# Nanobody mutations against a Rotaria phosphatase domain protein

The target was the Swiss Army Knife protein DSP-PTPase phosphatase domain-containing protein from Rotaria.

Target sequence, possibly a single domain: MNNYININVVHDSMPPYFSWIEDGVLAASAQPFHHSHMQYLRSHRIHLIVNIGIDTPPYSNVFKYVCFSIAEHCCPTFEQIIDFINLVSSARDHGEPILIQSIRGQGTLAIFIACYLAVRWTCSAEVAINSLIKIRPASFDNDIQKNNVKHFVTYWHKCHTQLNV

Starting nanobody, numbered sequentially along the chain: QVQLQESGGGLVQPGGSLRLSCAASGFSIRNYIMSWVRQAPGEGREWVSFILPRTGSAYYADSVKGRFTIARDNVKNTLYLLMDSLKSDDTAVYYCAKDNFFSYSRYGGYWGQGTQVTVSS

All structures and binding effects here came from computation, not from measurement.

## Step 1: p.Arg54Ala

Arg54, in the nanobody's CDR2 loop, lay against Glu79, Ile82 and Asp83 on a target helix and made a backbone hydrogen bond to Asp83. According to the prediction, the p.Arg54Ala variant bound the target better than the starting design, so it became the parent for the next mutation.

Alanine gave up the packing against Asp83 but kept the other contacts, including the hydrogen bond. Despite the two nearby acids, a compact side chain apparently suited this spot better than a long, positive one.

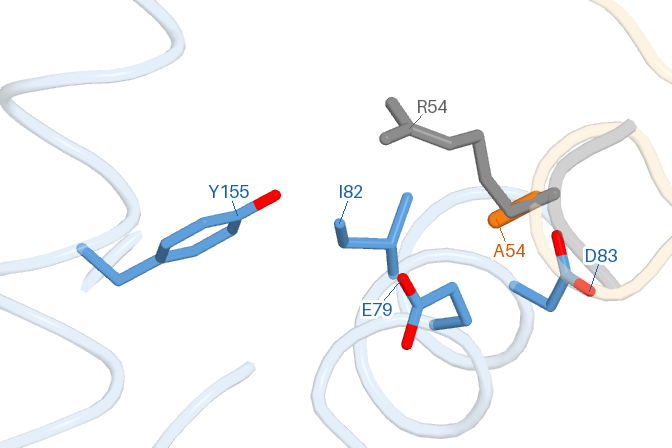
The p.Arg54Ala site, with the old side chain in gray, the new one in orange, and target residues Glu79, Ile82, Asp83 and Tyr155 in blue. Only one of the repeated predictions is pictured each time, with dashes for its possible hydrogen bonds; some don't hold up in repeat predictions, and the text doesn't count them.

## Step 2: p.Phe50Glu

Phe50 in CDR2 rested on Val66, part of a target strand. With p.Phe50Glu in the binder, predicted affinity fell steeply, and the parent stayed.

Glutamate left Val66 and formed a salt bridge with target Lys64. CDR3 gained a contact with target Glu96 but lost others with Leu87, Ser90 and His94. The new charge pair probably could not repay the loss of hydrophobic packing.

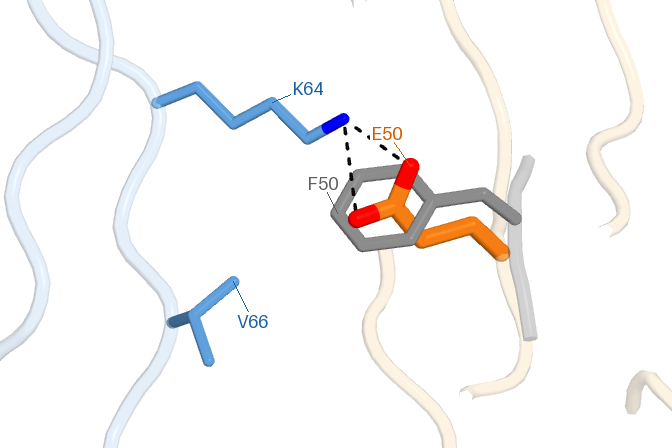
The p.Phe50Glu site with target Lys64 and Val66.

## Step 3: p.Tyr59Lys

Tyr59 in CDR2 also leaned on target Val66, and it hydrogen-bonded to the backbone of Cys67. Of the two, the parent and the p.Tyr59Lys variant, the better predicted binder was the parent by a wide margin.

Lysine lost both interactions and only grazed target Tyr65. This strand seemed to favor tyrosine's combination of a flat packing surface and a well-placed hydrogen bond.

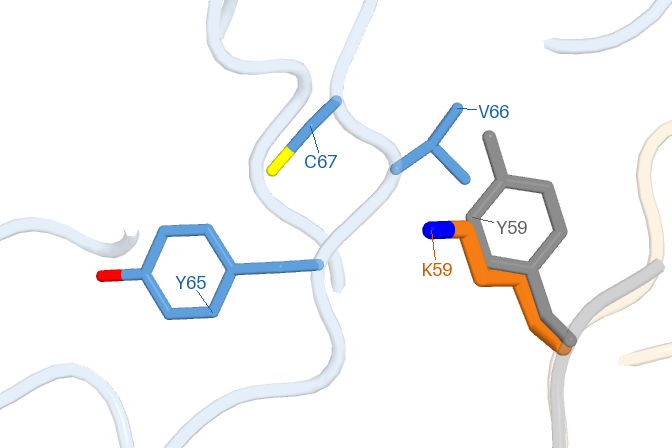
The p.Tyr59Lys site with target Tyr65, Val66 and Cys67.

## Step 4: p.Pro53Leu

Pro53 in CDR2 made only glancing contact with target Asp83 and Asn86. Against the parent, the p.Pro53Leu variant lost heavily on computed affinity.

The variant could not be placed reliably on the target, leaving no contacts to interpret. Proline restricts the backbone, so it may have held CDR2 in the shape its neighbors needed.

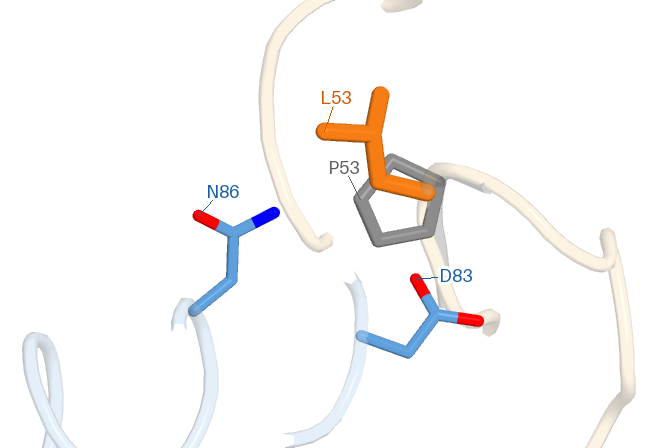
The p.Pro53Leu site with target Asp83 and Asn86.

## Step 5: p.Asn100Asp

Asn100 in CDR3 sat against target His94. According to the prediction, the p.Asn100Asp variant bound about as well as the parent, and it was not carried forward.

Aspartate only brushed His94, while the binder's Phe101 traded its contact with target Leu48 for a backbone hydrogen bond to Lys64. These changes may have roughly cancelled.

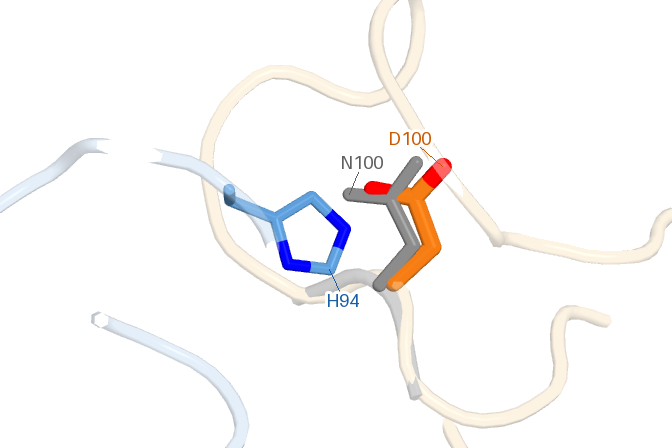
The p.Asn100Asp site with target His94.

## Step 6: p.Asn31Thr

Asn31 in CDR1 scarcely reached target Asn86. When the binder carried p.Asn31Thr, its modelled affinity held about steady, and the parent was retained.

Threonine was just as peripheral, and the binder's Phe102 lost a contact with target His94 at no evident cost. Position 31 probably contributed little with either small polar residue.

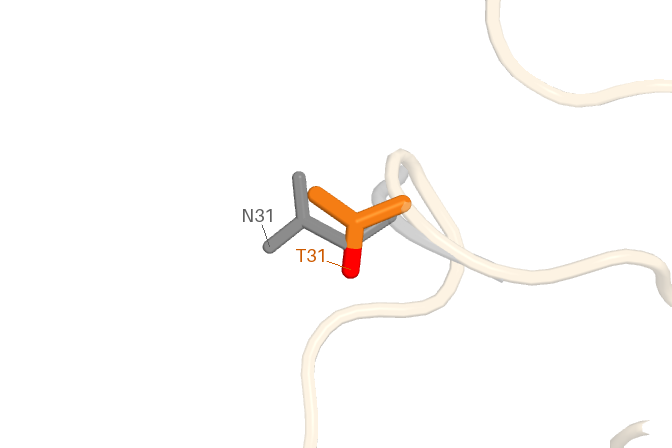
The p.Asn31Thr site, with no target residue near enough to draw.

## Step 7: p.Ala54His

Ala54 touched target Glu79 and Ile82 and had a backbone hydrogen bond to Asp83. Between the parent and the p.Ala54His variant, the better binder in the prediction was the parent.

Histidine kept those interactions and added packing against Asp83, while the binder's Phe102 reached target Ser90. The extra contacts did not explain the decline, though fitting a ring against the helix may have carried a cost.

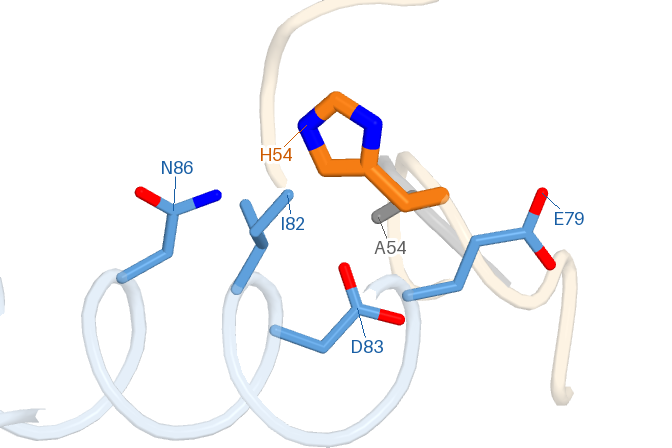
The p.Ala54His site with target Glu79, Ile82, Asp83 and Asn86.

## Step 8: p.Tyr104His

Tyr104 in CDR3 skimmed target His47 and Glu96. Against the parent, the p.Tyr104His variant roughly tied on predicted affinity, so tyrosine stayed.

Histidine retained only a faint contact with Glu96. Neither ring was closely engaged, which probably made the exchange easy to tolerate.

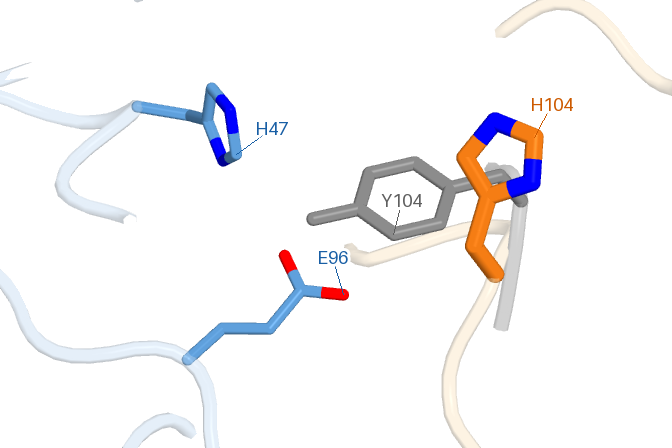
The p.Tyr104His site with target His47 and Glu96.

## Step 9: p.Asp99Tyr

Asp99 in CDR3 made backbone hydrogen bonds to target Ser90 and His94. The prediction had the p.Asp99Tyr variant binding worse than the parent.

Tyrosine preserved both bonds and added packing on the same two residues, but the binder's Asn100 lost its contact with His94. The larger side chain may have crowded its neighbor off the helix.

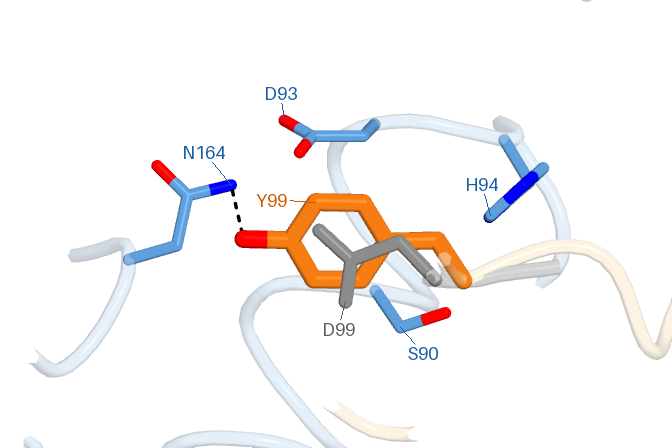
The p.Asp99Tyr site with target Ser90, Asp93, His94 and Asn164.

## Step 10: p.Ala54Tyr

Ala54 still lay against target Glu79 and Ile82, with its backbone hydrogen bond to Asp83. With p.Ala54Tyr in place, the binder's expected affinity dropped sharply, and alanine was kept.

Tyrosine had the same partners, so the contacts alone offered no explanation. Arginine, histidine and tyrosine had now all trailed alanine, suggesting that bulk here hindered the seating of CDR2.

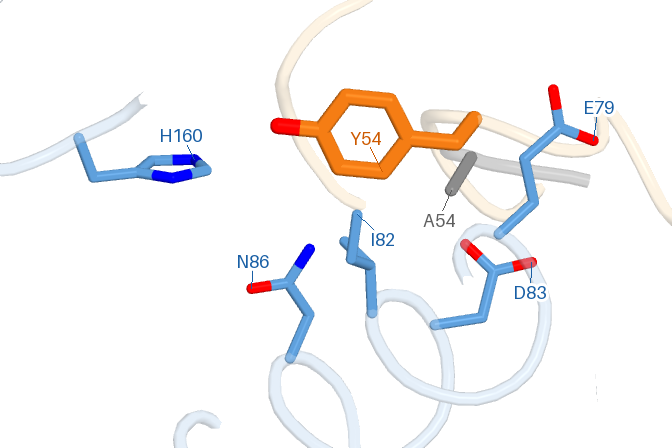
The p.Ala54Tyr site with target Glu79, Ile82, Asp83, Asn86 and His160.

## Step 11: p.Ser105Thr

Ser105 in CDR3 lightly touched target His94 and Glu96. Of the parent and the p.Ser105Thr variant, neither was clearly the better predicted binder, and the parent remained.

Threonine had no consistent contact with the target, and the binder's Phe102 slipped away from His94. Those interactions were probably too marginal to matter much.

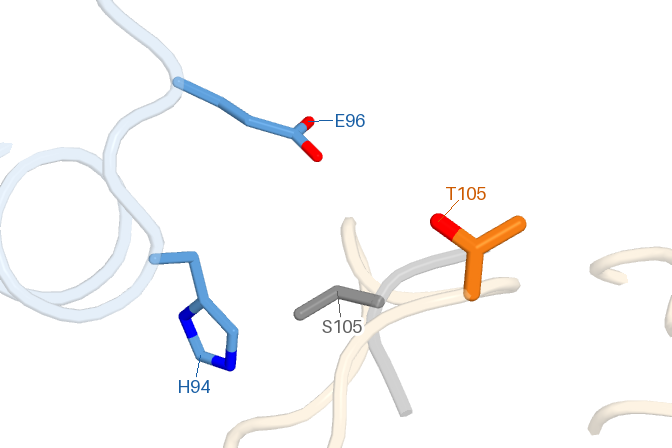
The p.Ser105Thr site with target His94 and Glu96.

## Step 12: p.Pro53Tyr

Pro53 sat just within reach of target Asp83 and Asn86. Set against the parent, the p.Pro53Tyr variant lost by a large margin on modelled affinity.

Yet tyrosine packed against target Ile82 and Asn86, hydrogen-bonded to Asn86 and made a backbone hydrogen bond to Asp83. Elsewhere, the binder's Phe101 lost target Leu48. Together with the leucine result, this suggested that proline's control of loop shape outweighed added local contacts.

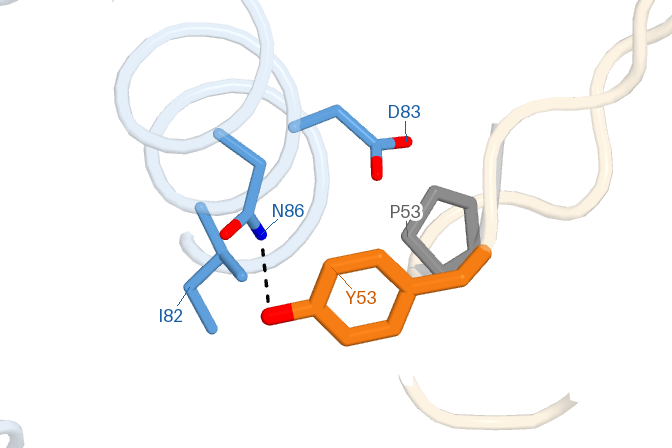
The p.Pro53Tyr site with target Ile82, Asp83 and Asn86.

## Step 13: p.Phe101Val

Phe101 in CDR3 spanned Leu48 on a target strand and Leu87 and Ser90 on the helix. According to the prediction, the p.Phe101Val variant bound better than the parent, and it became the new parent.

Valine kept Leu48, gave up the two helix contacts and gained a backbone hydrogen bond to target Lys64. A smaller hydrophobic side chain may have let the loop settle more comfortably against the strands.

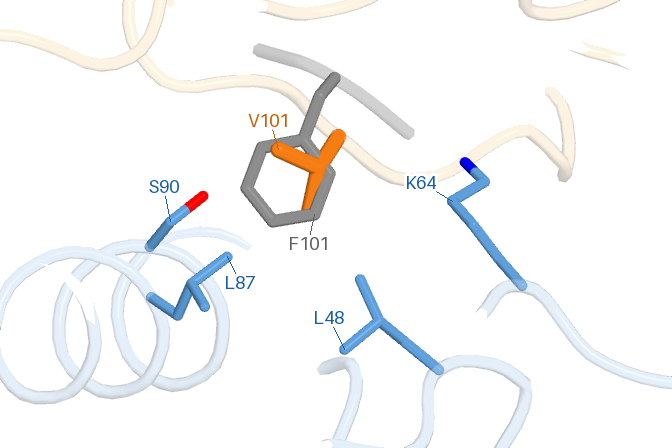
The p.Phe101Val site with target Leu48, Lys64, Leu87 and Ser90.

## Step 14: p.Ile33Asn

Ile33 in CDR1 nestled against target Asn86 and Leu87. When the binder carried p.Ile33Asn, its computed affinity fell, and the mutation was dropped.

Asparagine only grazed Asn86, Leu87 and Ser90, and the binder's Val101 lost target Leu48. A polar amide was probably a poor substitute for isoleucine's hydrocarbon beside Leu87.

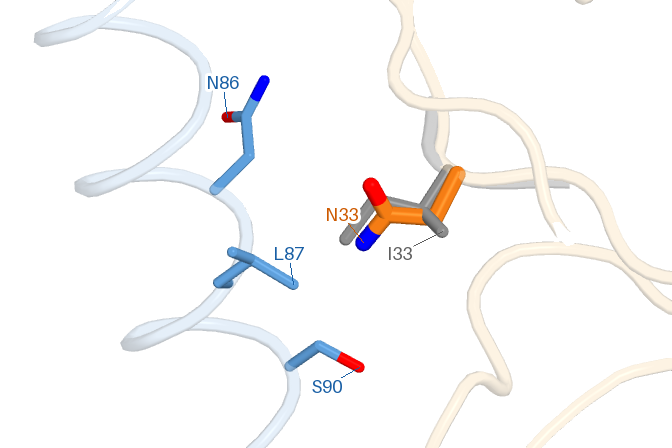
The p.Ile33Asn site with target Asn86, Leu87 and Ser90.

## Step 15: p.Phe50Asp

Phe50 still covered target Val66. Of the parent and the p.Phe50Asp variant, the parent was predicted to be by far the better binder.

Like glutamate, aspartate exchanged Val66 for a salt bridge with target Lys64. The binder's Val101 also lost target Leu48, although its Asp99 moved clear of the like-charged target Asp93. Both acids pointed to a need for nonpolar surface at position 50.

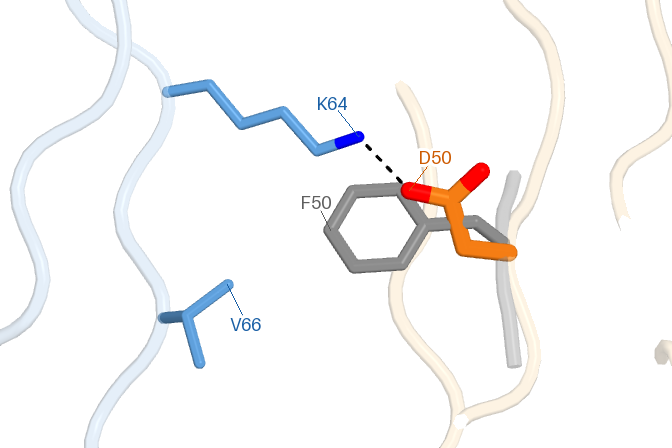
The p.Phe50Asp site with target Lys64 and Val66.

## Step 16: p.Thr55Tyr

Thr55 in CDR2 fitted against target Glu79, Gln80 and Asp83, making both side-chain and backbone hydrogen bonds to Asp83. Against the parent, the p.Thr55Tyr variant lost badly on predicted affinity.

Only the backbone bond survived. Tyrosine also has a hydroxyl, but likely held it too far out to replace threonine's close fit with Asp83.

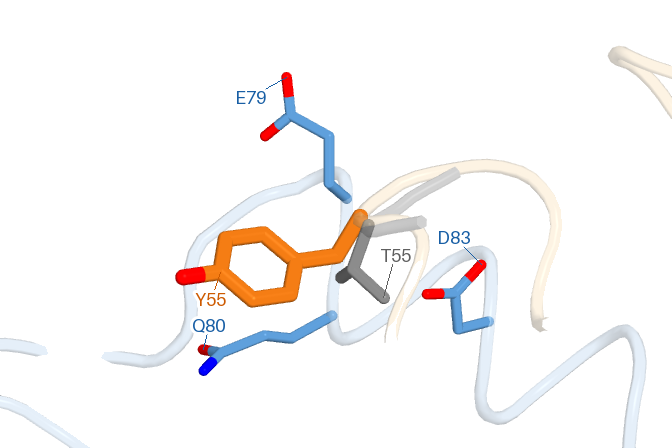
The p.Thr55Tyr site with target Glu79, Gln80 and Asp83.

## Step 17: p.Tyr32His

Tyr32 in CDR1 had no persistent contact with the target. According to the prediction, the p.Tyr32His variant bound better than the parent, and the mutation was kept.

Histidine made no lasting contact either, but CDR3 changed. The binder's Ser105 settled against target His94, and its Arg106 met target Arg45 and formed a backbone-to-backbone hydrogen bond with His94. Its Asp99 also no longer sat close to target Asp93. The benefit was probably indirect, arising from how CDR3 was positioned.

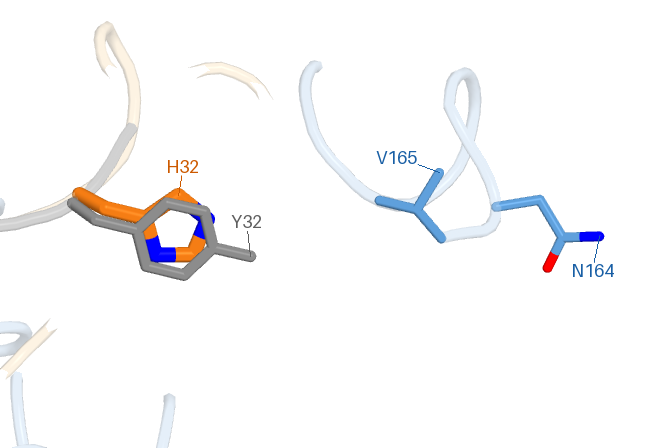
The p.Tyr32His site with target Asn164 and Val165.

## The combination: p.Tyr32His + p.Arg54Ala + p.Phe101Val

The best design overall carried p.Tyr32His + p.Arg54Ala + p.Phe101Val. It was predicted to bind far better than the starting nanobody, and its interface was modelled with confidence.

Final sequence: QVQLQESGGGLVQPGGSLRLSCAASGFSIRNHIMSWVRQAPGEGREWVSFILPATGSAYYADSVKGRFTIARDNVKNTLYLLMDSLKSDDTAVYYCAKDNVFSYSRYGGYWGQGTQVTVSS

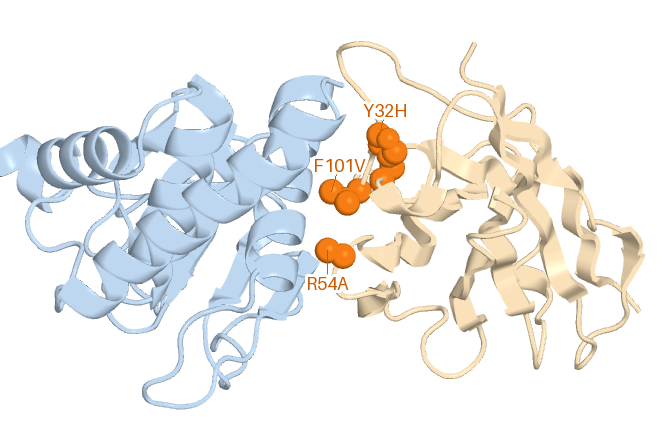
The whole final complex, with the target in pale blue, the binder in pale orange, and the side chains changed by p.Tyr32His + p.Arg54Ala + p.Phe101Val as orange spheres.

## What the predictions favored

Along the target helix from Glu79 to Leu87, the predictions favored a compact CDR2: proline at binder position 53, a small residue at 54, and threonine at 55 to hydrogen-bond with target Asp83. Hydrophobic Ile33 was preferred over asparagine beside target Leu87. The binder's Leu52 also packed there but was never varied.

On the target strand around Val66, they favored the binder's aromatic Phe50 and Tyr59, the latter bonding to the backbone of target Cys67. In CDR3, valine at 101 beat phenylalanine next to target Leu48. The untested Phe102 covered target Leu48, Ala91, Glu96 and Ile98, while Asp99 supplied backbone hydrogen bonds to target Ser90 and His94. Histidine was preferred at binder position 32 even without steady contact, and conservative changes at 31, 100, 104 and 105 made little difference.

The changes to avoid, by these predictions, were acids at binder position 50, lysine at 59, a polar residue at 33, loss of Pro53, and bulky side chains at 54, 55 or 99. Neither a new salt bridge nor extra contacts ensured higher predicted affinity, and the target appeared to favor close-fitting loops with their hydrophobic packing intact.